# A nanobody against an alphaproteobacterial lipoprotein

The starting nanobody lay across two patches of its target, a lipoprotein from Alphaproteobacteria. Binder residues I32, L53 and V55 covered the target helix bearing A63, I66 and L67. CDR3 and the neighbouring framework met the target's G103–I105 loop and the helix beyond it, with binder E108 forming a salt bridge to target R104.

Target sequence: MEIAMKPYAAIALFTALSIIAGCAPSQERFLAAREVLRGSEKARQYALSACVKKLSSAKDLKAGAILMDTSEKRAPRLACSRIVEAIRSRRLQYSDLVKLEQGRITPEMVKMIQGR

Starting nanobody: DVQLVESGGGLVQAGGSLGLSCAASGTISRIIVMGWYRQAPGKQREMVATSILGVLTRYADSAKGRFTISRDNAKNTVYLQMNSLKPEDTAVYYCNYLIVTASGNINEYWGQGTQVTVSS

Predicted structure:
């Protein structure tokens, strides 16, 4: 049974899941998600929980675990917390999502996921 | 401080094969990503294949089953074997490296590009 989501948490959740999947949401949805995450600790908690659930079911966590210098068991929560914080703090920009959709990994993305 | 040398492009008939290589030289502490991208006229540059930390390989849907990325870590060289080529594969192909330098910085490097032309 999936966790029931409030409308604002759903916006933040769908945006975070799109980013994890390497898909760019619309710029309007991304900016809306950022503002929801900035204004609501509960929305951040929902987005984090959903991100962790999605990443924990991924079949290849090894690259991320190596990059973050952590175990595969711990990698989903660490990555998700850094992604949600990067969206909330405006560190992650819409232009970064466009690059992700094109399959590109940039130095800034690596630094972000490493907590640098 | 890091230079990329691409080779292997050219003209080939549809259904044919072509191999690309890209060697990185210079001061390299660690290679995070080795990859191949392509750009057709009037289109955005797109991923073809990437090798991440030697443990994760990704392919574009258009390349899956036909193209193979491989690497030689001793030579800091990435390869792209392209089989069953189609006219739609015509593009300039760029190698891309994401490298940790000796100072610990993470830098992105692009090759100059090599033309691949597939005639029908």
């Amino acid at each position: 049974m999936e966790i029931a989501m409030k409308p604002y948490a759903a916006i933040a959740l769908f945006t975070a899941l799109s980013i994890i999947a390497g898909c760019a949401p619309s710029q309007e949805r991304f900016l809306a998600a950022r503002e929801v995450l900035r204004g609501s600790e509960k929305a951040r908690q929902y987005a984090l929980s959903a991100c962790v659930k999605k990443l924990s079911s991924a079949k290849d966590l090894k690259a991320g675990a190596i990059l973050m210098d952590t175990s595969e068991k711990r990698a989903p929560r660490l990555a998700c917390s850094r992604i949600v914080e990067a969206i909330r703090s405006r560190r992650l920009q819409y232009s970064d999502l466009v690059k992700l959709e094109q399959g590109r990994i940039t130095p800034e993305m690596v630094k972000m996921i490493q907590g640098r | 401080d890091v230079q990329l040398v691409e080779s292997g492009g050219g003209l080939v008939q549809a259904g044919g094969s072509l191999g690309l290589s890209c060697a990185a030289s210079g001061t390299i502490s660690r290679i995070i990503v080795m990859g191949w991208y392509r750009q057709a006229p009037g289109k955005q540059r797109e991923m073809v294949a990437t090798s991440i930390l030697g443990v994760l390989t990704r392919y574009a849907d258009s390349a899956k089953g036909r193209f193979t990325i491989s690497r030689d870590n001793a030579k800091n060289t990435v390869y792209l074997q392209m089989n069953s080529l189609k006219p739609e594969d015509t593009a300039v192909y760029y190698c891309n490296y994401l490298i940790v330098t000796a100072s610990g910085n993470i830098n992105e490097y692009w090759g100059q590009g090599t033309q691949v032309t597939v005639s029908s």

Numbering runs sequentially along each chain, without an antibody scheme. All structures and binding outcomes here were computed, and none was measured. Each variant was built on, and compared with, the best design so far, called the baseline.

## Around the target's G103–I105 loop

V33M, in CDR1, was computed to be positive for binding. Valine had packed on target I105, whereas methionine only grazed target G103. The pose shifted: binder R30 reached target I66 and L67, binder I32 took up I105, and binder Y37 let go of the loop. The gain probably came from this reseating, and V33M entered the baseline.

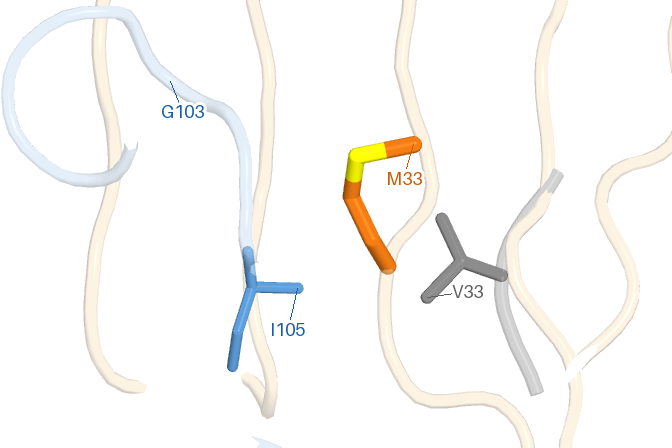
V33M beside target G103 and I105, with the old side chain gray, the new one orange and target residues blue. These views use one predicted model apiece and draw its polar contacts as dashes; the text goes by what most predictions agree on, which may be fewer bonds.

Incorporating R58K in CDR2 and L98M in CDR3 was predicted to boost affinity. Lysine kept arginine's packing on target E101 and G103 but moved its backbone hydrogen bond from E101 to target G22, which binder L56 now touched too. M98 packed on target I105, which leucine had hardly reached. Either mutation could have been responsible, and both were carried forward.

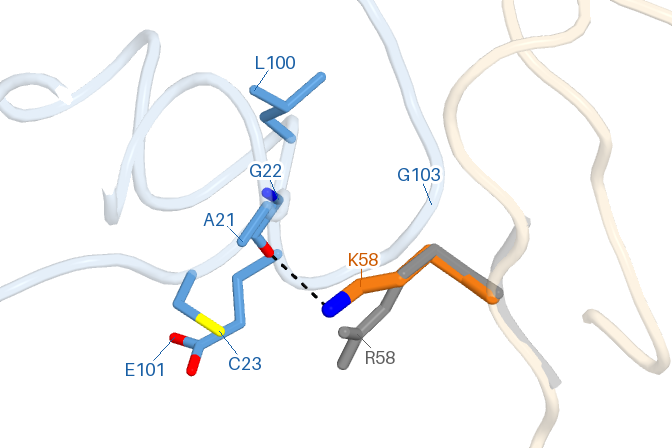
R58K with target G22, E101 and G103.

With I52V in CDR2 and E108R in CDR3, binding was expected to fall far below the baseline. The smaller valine still touched target I105. Arginine replaced the salt bridge to target R104 with a hydrogen bond to the I105 backbone, while binder I32 lost I105 and binder T50 lost G103. Thinner packing or two neighbouring positive charges could explain the drop.

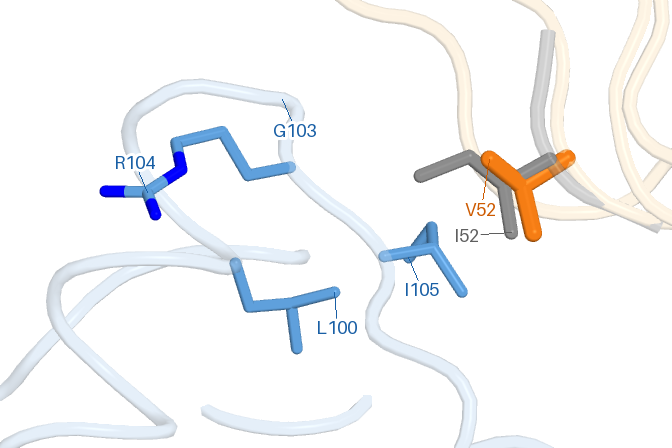
I52V near target G103, R104 and I105.

Versus the baseline, K58H was predicted to bind about equally well and was not kept. Histidine gave up target G22 and E101, stayed on G103 and hydrogen-bonded to the backbone of target L100. One backbone partner apparently substituted for another.

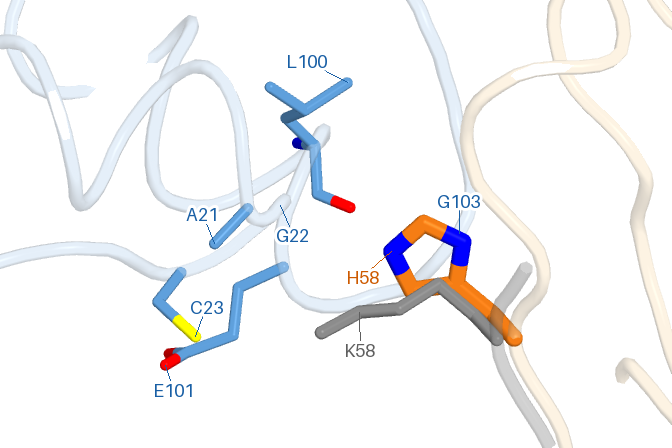
K58H with target G22, L100, E101 and G103.

## CDR1 and the target's helical faces

R30Y deserved a look, as it greatly impaired modelled binding. Arginine had lain across target I66 and L67 and formed a salt bridge with target D69. Tyrosine kept I66 and found target A63, including its backbone, but lost L67 and the bridge. This site seemed to suit a long, greasy stem ending in a positive charge.

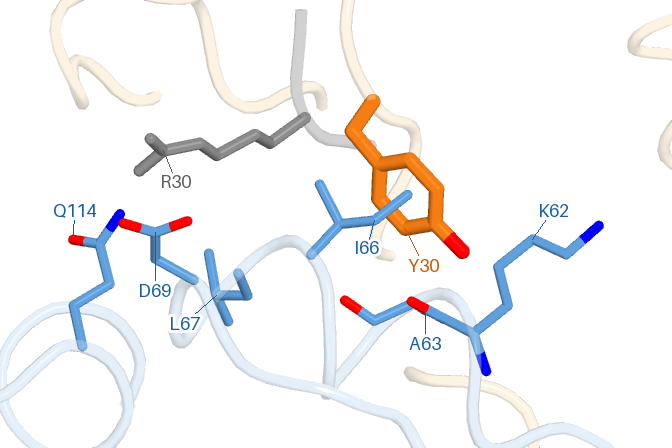
R30Y among target A63, I66, L67 and D69.

I32E was computed to be strongly negative for binding. Isoleucine had packed on target I105 and V110, and with glutamate no reliable pose emerged. Pressing a carboxylate against those hydrocarbon side chains would likely cost hydration with nothing in return.

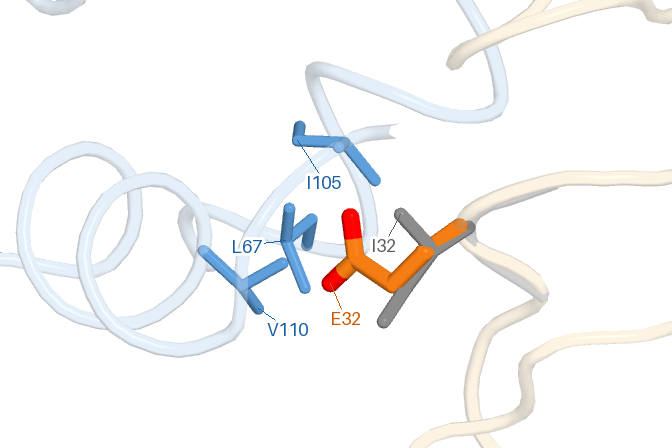
I32E laid onto the earlier pose, near target L67, I105 and V110.

## CDR2 and its neighbours

Incorporating L56I was predicted to raise affinity. Leucine had packed on target A21, G22 and L100; isoleucine held all of these and added target I20, although binder V55 lost target A58. Branching closer to the backbone apparently fitted this nonpolar patch better. L56I joined the baseline.

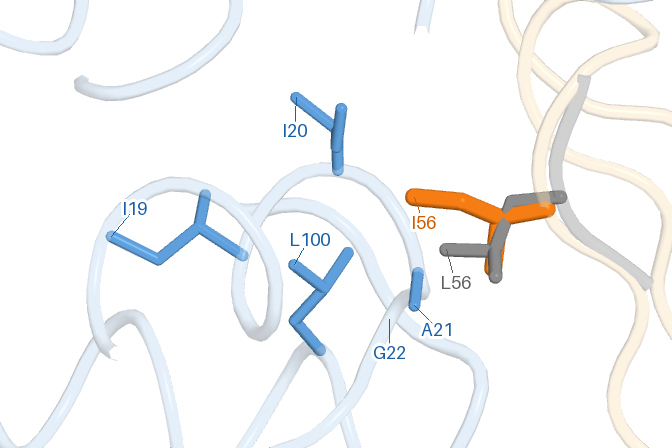
L56I against target I20, A21, G22 and L100.

Once V55P in CDR2 and V100K in CDR3 were introduced, expected binding dropped sharply. Proline lost valine's contact with target L55, and lysine traded packing on target Q114 for a salt bridge to target D69. Binder R30 lost target L67, and binder I32 lost target I105 and V110. The new charge pair evidently did not compensate, though neither mutation could be blamed alone.

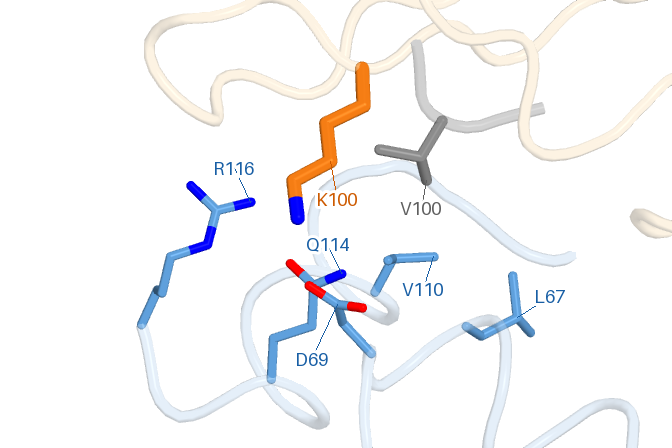
V100K with target D69 and Q114.

Against the baseline, I52W was predicted to bind far worse. Isoleucine had packed on target I105; tryptophan touched both I105 and V110, but in a different pose. The indole was probably too bulky for the original arrangement.

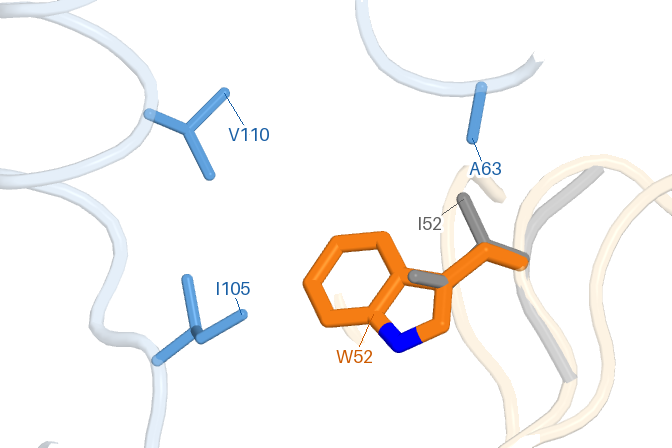
I52W near target I105 and V110, with the old binder laid onto the new pose.

## The binder residues facing target R104

E108Y merited attention because it left modelled binding about level. Tyrosine gave up the salt bridge to target R104 and merely brushed target I105 and P107. Binder M33, Y37 and N96 also lost R104, while binder I32 gained target L67. The R104 network thus looked dispensable here, suggesting that the lost bridge alone did not explain the I52V and E108R result. The baseline kept glutamate.

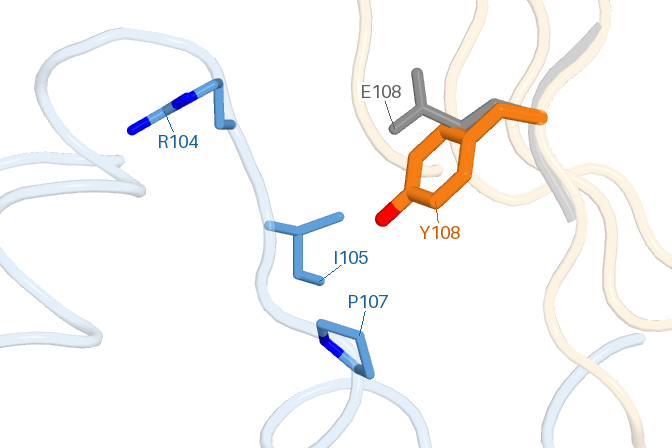
E108Y beside target R104, I105 and P107.

Together, M33Q in CDR1 and T50L in CDR2 were computed to be very unfavorable for binding. Glutamine lost methionine's packing on target R104. Leucine still touched target G103 but had no hydroxyl to keep threonine's hydrogen bond to its backbone. Binder K58 also lost G103, and binder Y37 and N96 lost R104. Since E108Y had tolerated losing R104, the weakened hold on G103 was a plausible cause, though unproven.

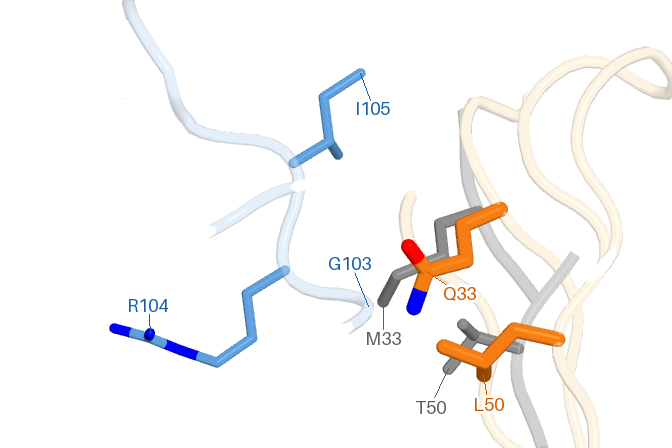
M33Q and T50L along target G103, R104 and I105.

## Along CDR2 and across to CDR3

Incorporating I56M was predicted to reduce affinity. Methionine retained target I20, G22 and L100 but lost A21. A flexible, unbranched chain presumably filled the patch less snugly than isoleucine.

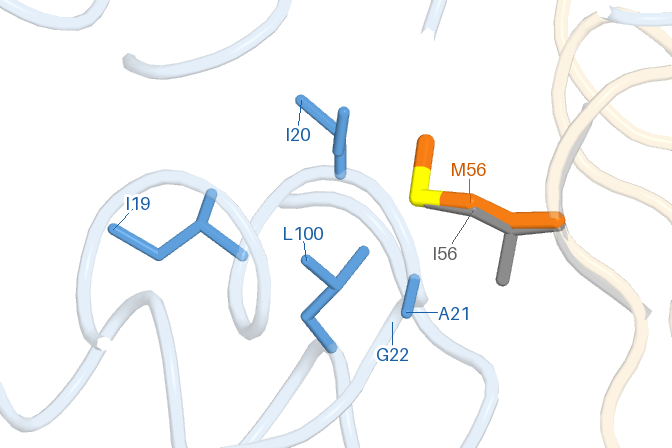
I56M against target I20, A21, G22 and L100.

With G54P, binding was expected to decrease from the baseline. Glycine had scarcely touched target D60; proline packed on D60 and A63, while binder M33 lost target R104. The contacts did not readily explain the decline, but proline may have strained the CDR2 turn.

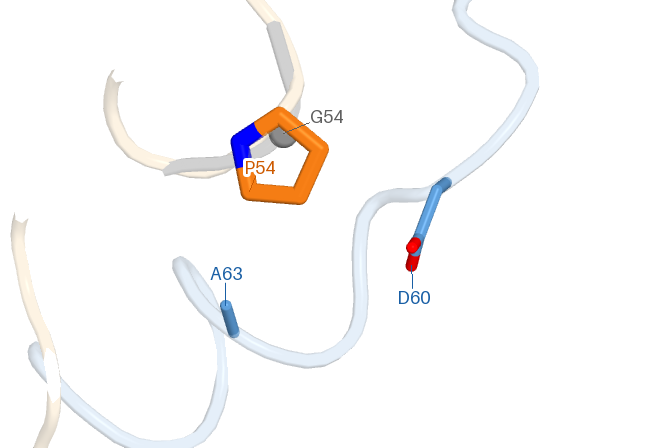
G54P next to target D60 and A63.

Relative to the baseline, K58Y was predicted to bind worse. Tyrosine kept lysine's partners and added packing on target G22 and L100 and a hydrogen bond to the L100 backbone. Binder T50, however, lost its packing on target G103. The ring, larger than the tolerated histidine, may have gained contacts at its neighbour's expense.

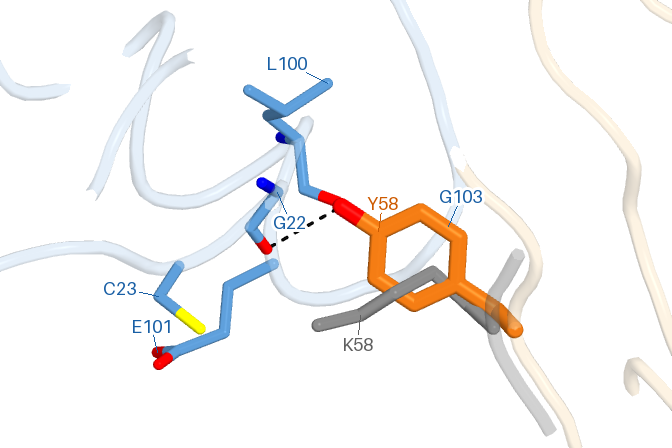
K58Y with target G22, L100, E101 and G103.

I32Q in CDR1 with I106F in CDR3 was worth noting for a severe loss of predicted binding. The isoleucines had covered target I105, P107, V110 and K111, and the variant had no dependable pose. A polar residue at binder position 32 echoed I32E, but the phenylalanine's share remained unknown.

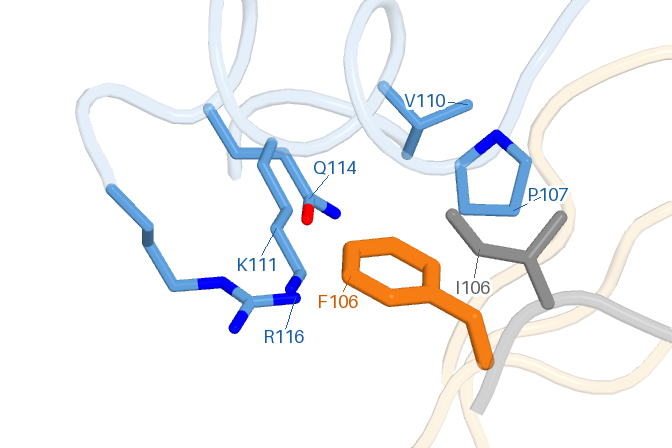
I106F near target P107, V110 and K111.

V55L was computed to be essentially flat for binding and was not adopted. The binder's new leucine packed on target L55 just as valine had, so the extra carbon seemed to add little.

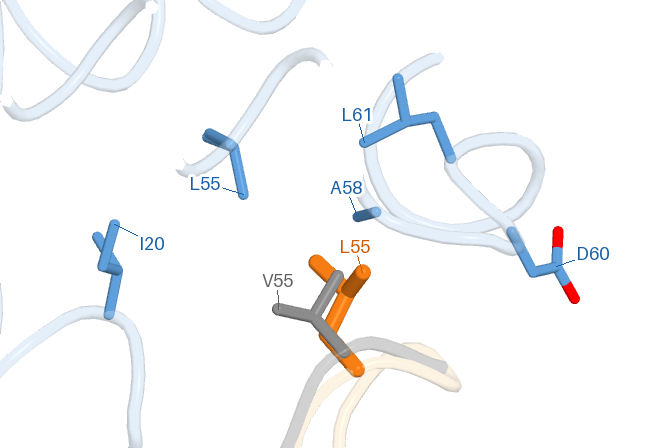
V55L beside target L55, A58 and L61.

Incorporating T50S and L53Y, both in CDR2, was predicted to cut affinity severely. Threonine had held target G103, and leucine had packed on target A63 and L67; the variant could not be placed with confidence. Serine keeps a hydroxyl, so crowding by tyrosine was a reasonable suspicion, but the pair did not isolate it.

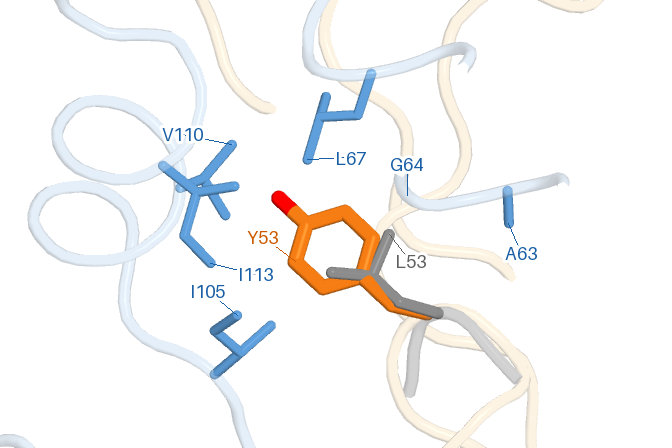
L53Y laid onto the earlier pose, near target A63 and L67.

Once L53K was introduced, binding was expected to fall steeply. In a different pose, lysine abandoned target A63 and L67, packed on target I66, hydrogen-bonded to its backbone and formed a salt bridge with target D69. Those contacts apparently could not replace leucine's fit against the helix.

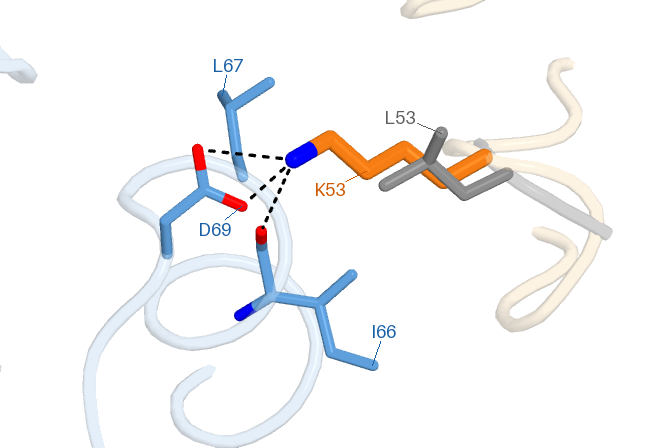
L53K with target I66, L67 and D69, with the old binder laid onto the new pose.

## What the target wants from a binder

The best design carried V33M, L56I, R58K and L98M. It was predicted to bind far better than the start, with a confidently modelled interface.

Final nanobody: DVQLVESGGGLVQAGGSLGLSCAASGTISRIIMMGWYRQAPGKQREMVATSILGVITKYADSAKGRFTISRDNAKNTVYLQMNSLKPEDTAVYYCNYMIVTASGNINEYWGQGTQVTVSS

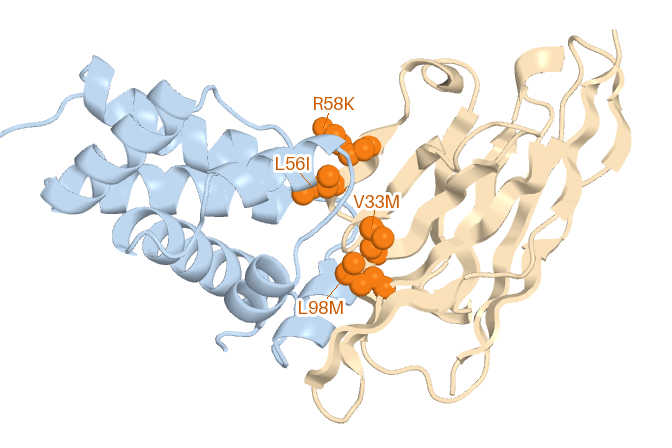
The final complex, with the target pale blue, the binder pale orange and side chains that differ from the start as orange spheres.

The predictions favored medium-sized aliphatic side chains on the target's nonpolar patches: binder I32 on I105 and V110, I52 on I105, L53 on A63 and L67, and I56 on I20–G22 and L100. They also favored binder R30 reaching target D69, glycine at binder position 54, and methionine at 33. Binder M98, T50 and I106 were part of the favored interface, but were only changed in pairs.

There was some latitude in the binder: position 58 took lysine or histidine, each bonding to target backbone, 55 took valine or leucine, and 108 took glutamate or tyrosine.

The predictions argued against charge at binder positions 32 and 53, large rings at 30, 52 and 58, methionine at 56 and proline at 54. Extra contacts, even salt bridges, did not improve modelled binding when they came at the cost of the established hydrophobic packing.